# Substitutions in a minibinder against a methyltransferase domain-containing protein

The target was a methyltransferase domain-containing protein from the Patescibacteria group.

Target sequence: MTKITGGNALIDPQIVIAKAQIGERMLVGDLGCGRTGHFIFPVAAAVGEYGIVYAVDILKDVLTNIEHRAQQENIKQIKIVWSNLEMFKATKVESSSLDVALLINILFQSNKRSEIIREAVRLLKRGGKLLVVDWKKIAVPFGPSIEERINKENLIAVCQRLGLELLEEFNAGEYHFGMVFLKH

Starting binder sequence: SDEEEAQLALFFIDVLDQVFRAAGPNKSESFYRSQLDGALAMVETPEAKEEIREGYEELKKEFLS

Co-folded model of the target and the binder:
């Protein structure tokens, strides 16, 4: 009997950090950061006390949980931001300020994906990077239906239309692909 | 390790949350239960399984009730 190892289903934050080249003093947005801060806390460690990680989500109670944990651990570089990413300019972060924007497991949830990407592009500075991680169209033990998942060609086309250049496609885990885009 | 299993449990609770947000309110309870069962199968320790079950029950209150 083949052992099922959950590690293969995990998106390792260190792969995300490496591919996005996240480092000290950077400004990073985790756009749709989710309930547990799986990426927020490792990214906060990578940018250090002189950087900023914006934890962005549409659910305020999600952000309250992240804020509580950040306060308990005395992590001051995490800033919570409530936003609907489908609404252009709704995110109260300065335009063209982010070194890196992360869209991880967020695009499959929306039928307004181009609007989410457009908001991410607004937030990125020139020379900044968008990192997209989402579900592959393969059999999964649990997760979104095939119909909900991302068409890669359409994703690339939308990003290119919005002024992004695809730098790399990579494997983010057994069930997830990753793409790094550059904003010129 | 127990730390890796705890990390997996938290990540999978996030996945369940994301999938439930995407599916919307009109899915049957059997759909939500099948997602829970899939997540439970991906962790080994009783502690991680219990954490996932607890997260699932909290999601049900927010989503299904």
């Amino acid at each position: 009997m083949t052992k099922i190892t959950g590690g293969n289903a995990l998106i390792d934050p260190q792969i995300v950090i490496a591919k996005a080249q996240i480092g000290e003093r950077m400004l990073v947005g985790d756009l749709g950061c989710g309930r547990t801060g799986h990426f927020i806390f490792p990214v906060a460690a990578a940018v250090g006390e002189y950087g900023i990680v914006y934890a962005v989500d549409i659910l305020k109670d999600v952000l309250t949980n992240i804020e509580h944990r950040a306060q308990q651990e005395n992590i001051k570089q995490i800033k919570i931001v409530w936003s609907n990413l489908e609404m252009f300019k709704a995110t109260k972060v300065e335009s063209s300020s982010l070194d890196v924007a992360l869209l991880i497991n967020i695009l499959f949830q929306s039928n307004k994906r181009s609007e989410i990407i457009r908001e991410a592009v607004r937030l990125l500075k020139r020379g900044g990077k968008l990192l997209v991680v989402d579900w592959k169209k393969i059999a999964v033990p649990f997760g979104p239906s095939i119909e909900e998942r991302i068409n890669k060609e359409n994703l690339i086309a939308v990003c290119q239309r919005l002024g992004l250049e695809l730098l790399e496609e990579f494997n983010a885990g057994e069930y997830h692909f990753g793409m790094v885009f550059l904003k010129h | 390790s127990d730390e890796e299993e705890a990390q997996l449990a938290l990540f999978f609770i996030d996945v369940l949350d994301q999938v439930f947000r995407a599916a919307g309110p009109n899915k049957s309870e059997s759909f939500y239960r099948s997602q829970l069962d899939g997540a439970l199968a991906m962790v080994e320790t009783p502690e991680a399984k219990e954490e996932i079950r607890e997260g699932y029950e909290e999601l049900k209150k927010e989503f299904l009730s």

All structures, and all gains or losses in binding, were computed rather than measured.

## Leucine 16 to tryptophan and glutamine 18 to leucine

In the binder's first helix, Leu16 touched target Phe142, and Gln18 lay against target Phe108 and Gln109. The variant scored far below the parent sequence and gave no reliable pose. Added bulk or the lost amide may have been responsible.

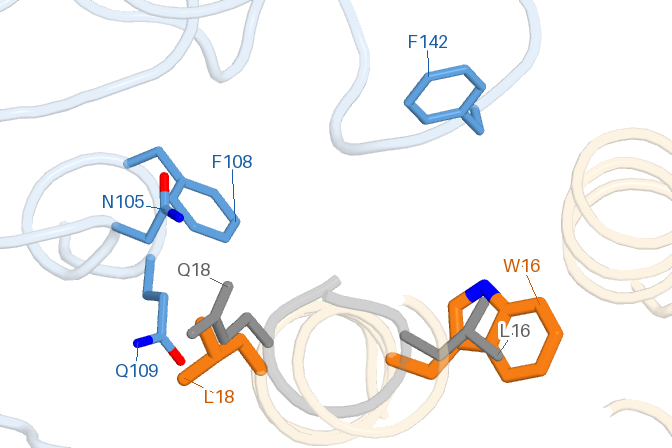
Leucine 16 to tryptophan and glutamine 18 to leucine (old side chains gray, new orange), with target Asn105, Phe108, Gln109 and Phe142 in blue. In every panel, a dashed line is a polar contact in that particular model; the text counts only contacts that most of the models share.

## Aspartate 14 to serine and alanine 41 to leucine

Binder Asp14 hydrogen-bonded to target Thr36 and the backbone of Arg35 and Thr36, while binder Ala41 made no lasting contact. The pair was computed to be strongly unfavorable. Ser14 only grazed Thr36, and Leu41 stayed off the target. Serine was probably too short to replace the carboxylate's hydrogen bonds.

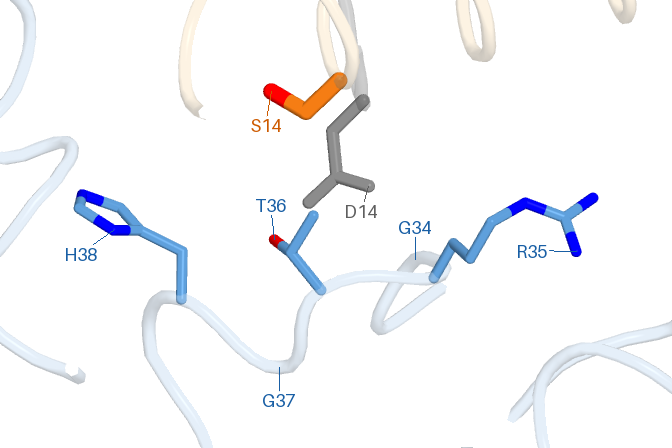
Aspartate 14 to serine, beside target Arg35, Thr36 and His38.

## Leucine 10 to aspartate and valine 19 to leucine

Binder Leu10 rested on target Thr36, and binder Val19 on target Gly143 and Pro144. These substitutions were predicted to stabilize the complex, and the variant became the parent sequence. Asp10 still touched Thr36, while Leu19 also reached target Phe108, and binder Lys27 gained a salt bridge to target Glu148. The longer leucine may have filled its nonpolar site better, although neither substitution was tested alone.

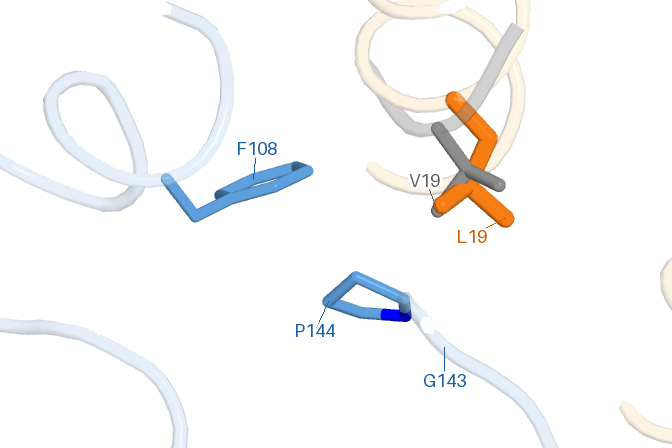
Valine 19 to leucine, with target Phe108, Gly143 and Pro144.

## Aspartate 14 to lysine and leucine 19 to methionine

Binder Asp14 held the target loop at Arg35 and Thr36, and binder Leu19 contacted target Phe108, Gly143 and Pro144. The variant ranked far worse, with no dependable pose. Lysine cannot accept hydrogen bonds as a carboxylate does, a likely cost, though methionine may have contributed.

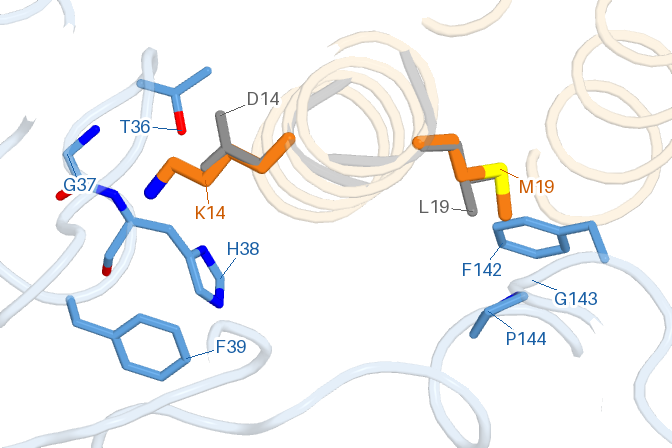
Aspartate 14 to lysine and leucine 19 to methionine, overlaid on the parent pose near target Thr36, His38, Phe142 and Pro144.

## Glutamate 5 to glutamine and aspartate 17 to phenylalanine

Binder Glu5 had no persistent target contact, whereas binder Asp17 formed a salt bridge with target Arg35. The variant was expected to be a much weaker binder, and its placement was uncertain. Removing an acidic partner of Arg35 was the more plausible cause.

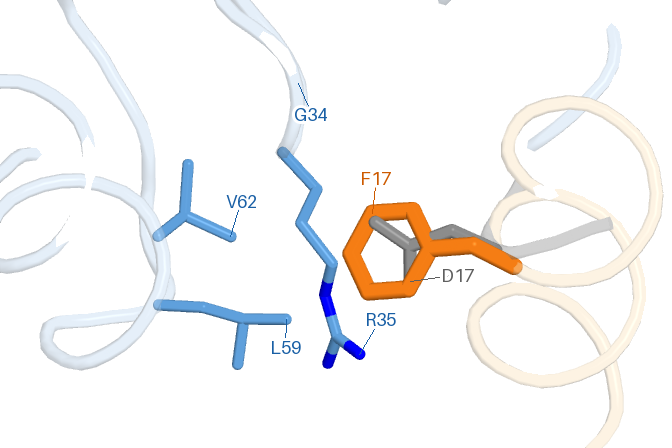
Aspartate 17 to phenylalanine, near target Arg35, Leu59 and Val62.

## Leucine 8 to lysine and alanine 39 to valine

Binder Leu8 lay against target Gly6 and Leu10, while Ala39, in the binder's second helix, barely reached target Phe142. The variant scored above the parent sequence and replaced it. Lys8 only brushed the target, but Val39 packed against Phe142, and binder Ala23 gained a backbone hydrogen bond to target Gln109. Fuller cover of the aromatic ring may have helped, though the two effects were not separated.

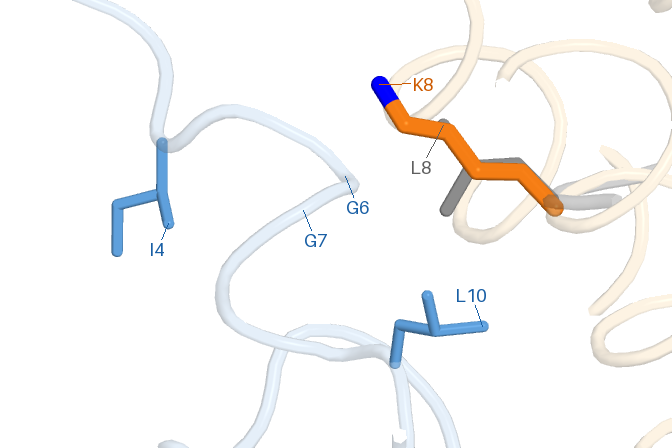
Leucine 8 to lysine, with target Ile4, Gly6, Gly7 and Leu10.

## Alanine 41 to valine and methionine 42 to phenylalanine

Binder Ala41 lay clear of the target, and binder Met42 touched target Gly6, Pro141 and Phe142. Predicted binding was essentially unchanged, so the parent sequence was kept. Val41 made no steady contact. Phe42 exchanged Gly6 for target Ile4, Ala9 and Tyr175, but losses elsewhere, including the backbone bond of binder Ala23, may have offset this wider packing.

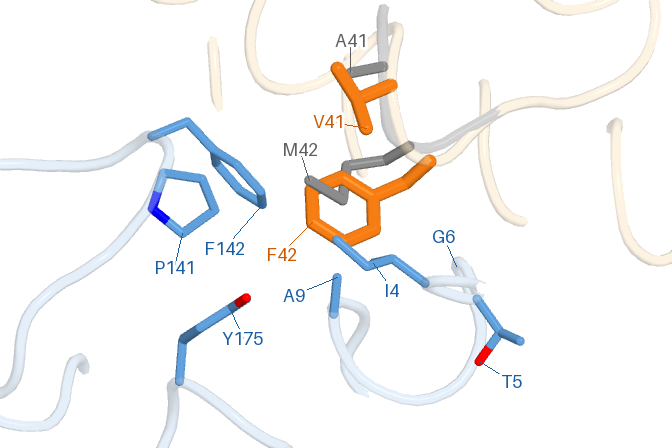
Methionine 42 to phenylalanine and alanine 41 to valine, near target Ile4, Ala9, Pro141, Phe142 and Tyr175.

## Phenylalanine 12 to tryptophan and alanine 23 to tyrosine

Binder Phe12 contacted target Ala9 and Phe142, and Ala23, in a binder loop, bonded to the backbone of target Gln109. The pair was predicted to destabilize the complex greatly. Trp12 touched target Phe142 and Tyr175, and Tyr23 hydrogen-bonded to target Glu148 instead. The larger rings may have unsettled the first helix, since binder Gln18 lost its hydrogen bond to target Asn105.

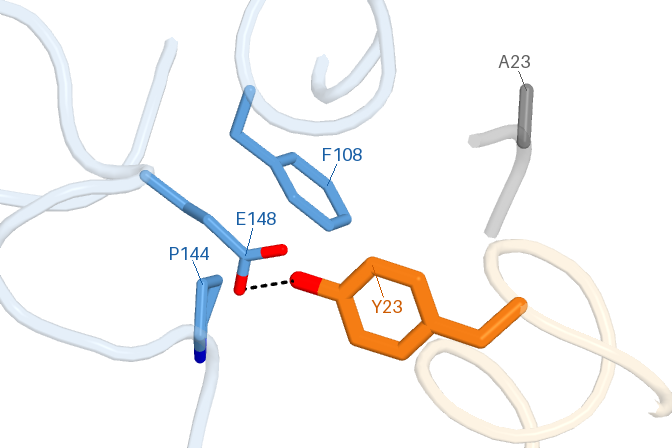
Alanine 23 to tyrosine, with the parent overlaid on the variant's pose near target Phe108, Pro144 and Glu148.

## Methionine 42 to isoleucine and leucine 59 to tryptophan

Binder Met42 touched target Gly6, Pro141 and Phe142, while Leu59, in the binder's third helix, leaned on target Arg35. The variant ranked much worse. Ile42 kept Phe142 and gained a backbone bond to Gly6 but lost Pro141, and Trp59 left the target. Poorer packing around Arg35, or the shorter reach of isoleucine, could explain the drop.

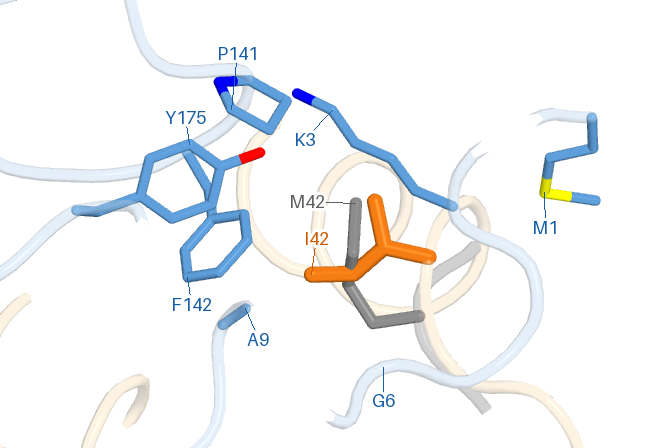
Methionine 42 to isoleucine, near target Gly6, Pro141 and Phe142.

## Aspartate 10 to serine and arginine 21 to serine

Binder Asp10 hydrogen-bonded through its backbone to target Thr36. Binder Arg21 paired with target Asp57 and touched target Leu59, despite lying near the like charge of target Arg35. The substitutions were computed to be highly unfavorable, and no trustworthy pose emerged. Loss of the Asp57 salt bridge probably contributed.

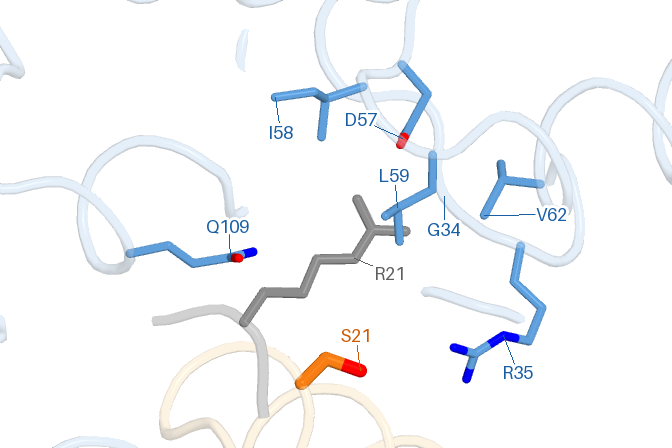
Arginine 21 to serine, among target Arg35, Asp57 and Leu59.

## Alanine 23 to glycine and phenylalanine 31 to isoleucine

Binder Ala23 bonded to the backbone of target Gln109, and binder Phe31 skimmed target Gly143. The variant scored far below the parent sequence. Neither new residue held a target contact. These small losses did not explain so large a drop, though a looser loop or altered packing within the binder might.

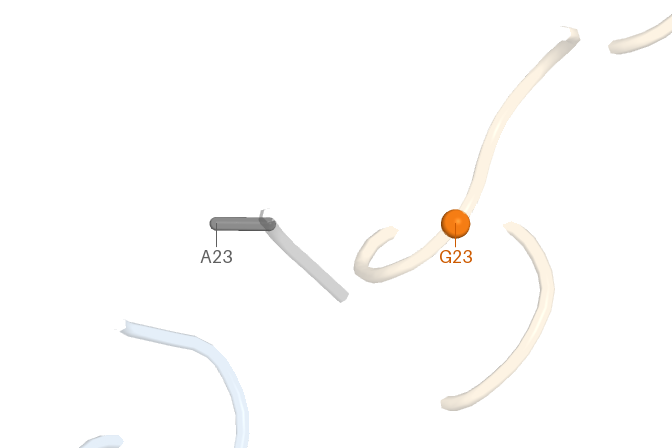
Alanine 23 to glycine, with the parent overlaid on the variant's pose and no target residue near enough to draw.

## Leucine 19 to asparagine and leucine 59 to glutamate

Binder Leu19 contacted target Phe108, Gly143 and Pro144, and binder Leu59 touched target Arg35. A much weaker binder was predicted. Asn19 retained only Gly143, while Glu59 formed a salt bridge with Arg35. The new ion pair apparently could not make up for the lost nonpolar packing.

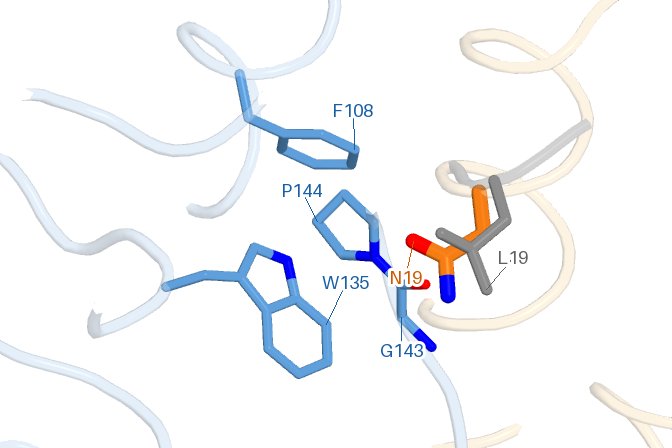
Leucine 19 to asparagine, with target Phe108, Trp135, Gly143 and Pro144.

## Leucine 19 to aspartate and alanine 23 to phenylalanine

Binder Leu19 occupied the site beside target Phe108 and Pro144, and binder Ala23 bonded to target Gln109. The pair was predicted to destabilize the complex severely, leaving no credible pose. A charge in a nonpolar site was probably costly, and the ring may have crowded the loop.

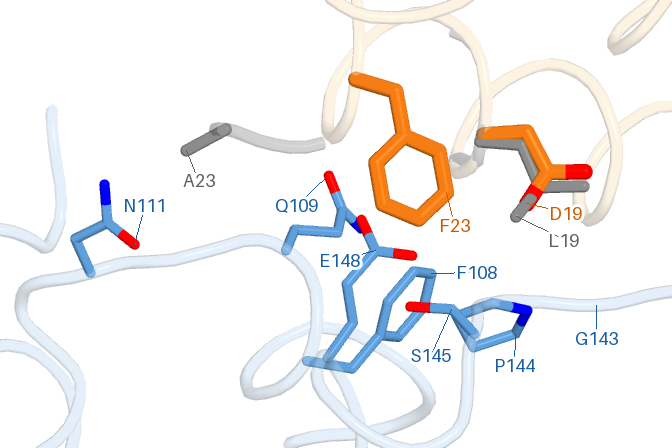
Alanine 23 to phenylalanine and leucine 19 to aspartate, overlaid on the parent pose near target Phe108, Gln109, Pro144 and Glu148.

## Aspartate 17 to serine and glutamine 35 to aspartate

Binder Asp17 paired with target Arg35, while binder Gln35 lay on target Phe142 and hydrogen-bonded to the backbone of Gly143. The variant ranked worse. Both shorter side chains only grazed these partners, suggesting that the lost salt bridge, hydrogen bond or both mattered.

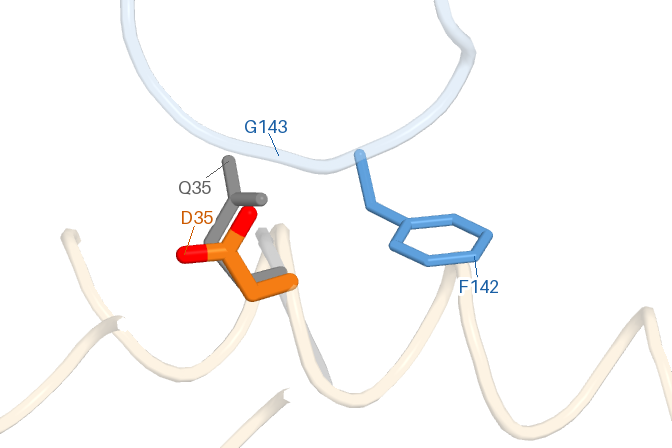
Glutamine 35 to aspartate, beside target Phe142 and Gly143.

## Phenylalanine 11 to leucine and glycine 38 to serine

Binder Phe11 packed against target Leu10, Ile11 and His38, and binder Gly38 lightly touched target Pro141 and Phe142. The combination was computed to be very unfavorable. Leu11 lost Ile11, while Ser38 kept the same faint contacts. Leucine probably underfilled the site, although serine's effect was not isolated.

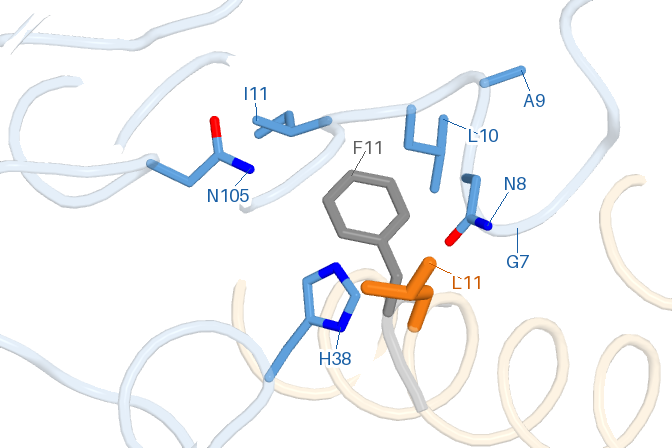
Phenylalanine 11 to leucine, with target Leu10, Ile11 and His38.

## Aspartate 17 to glutamine and glutamine 35 to asparagine

In the parent sequence, Asp17 bridged to target Arg35, and Gln35 engaged target Phe142 and Gly143. The variant scored below it. The pose shifted, and Gln17 lost the salt bridge, although binder Asp10 acquired one with Arg35. Asn35 preserved both glutamine contacts, pointing to the lost charge at position 17 as the likelier cause.

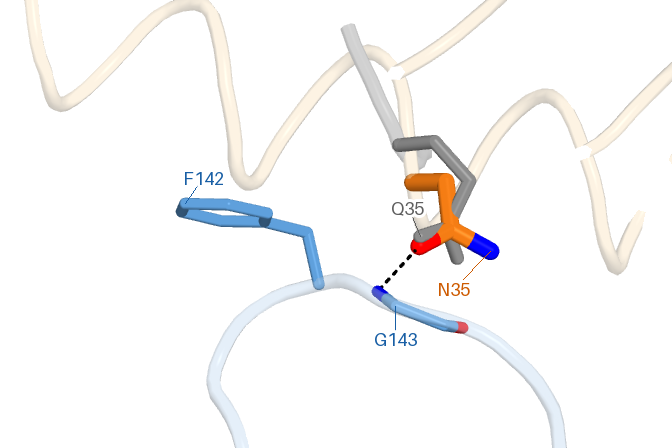
Glutamine 35 to asparagine, beside target Phe142 and Gly143.

## The resulting design and the target's preferences

The best design carried leucine 8 to lysine, leucine 10 to aspartate, valine 19 to leucine and alanine 39 to valine. It ranked far better than the starting binder, with a confidently predicted interface.

Final binder sequence: SDEEEAQKADFFIDVLDQLFRAAGPNKSESFYRSQLDGVLAMVETPEAKEEIREGYEELKKEFLS

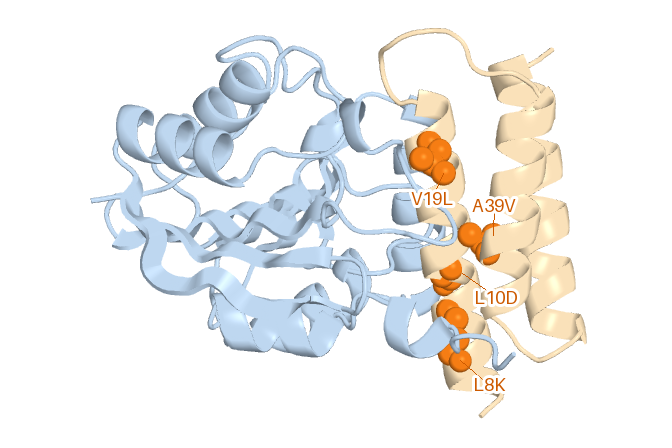
The whole final complex, with the target pale blue, the binder pale orange and the substituted side chains as orange spheres.

Because substitutions came in pairs, preferences at single positions remained inferences. Around the target's Arg35 and Thr36 loop, the predictions favored binder Asp14 for hydrogen bonds, Asp17 for a salt bridge and Leu59 for packing. They also favored keeping binder Arg21 opposite target Asp57 and binder Gln18 beside target Asn105.

On the nonpolar surfaces, they favored binder Phe11 against target Leu10, Ile11 and His38, and binder Leu19 against target Phe108 and Pro144. Target Phe142 was covered by binder Phe12, Val15, Val39 and methionine or phenylalanine at 42, with an amide at 35 bonding to target Gly143.

The predictions disfavored removing the binder's charges at 14, 17 or 21, placing polar residues or methionine at 19, shrinking Phe11, and replacing Ala23 with glycine or an aromatic residue. Every variant that introduced tryptophan also ranked far worse.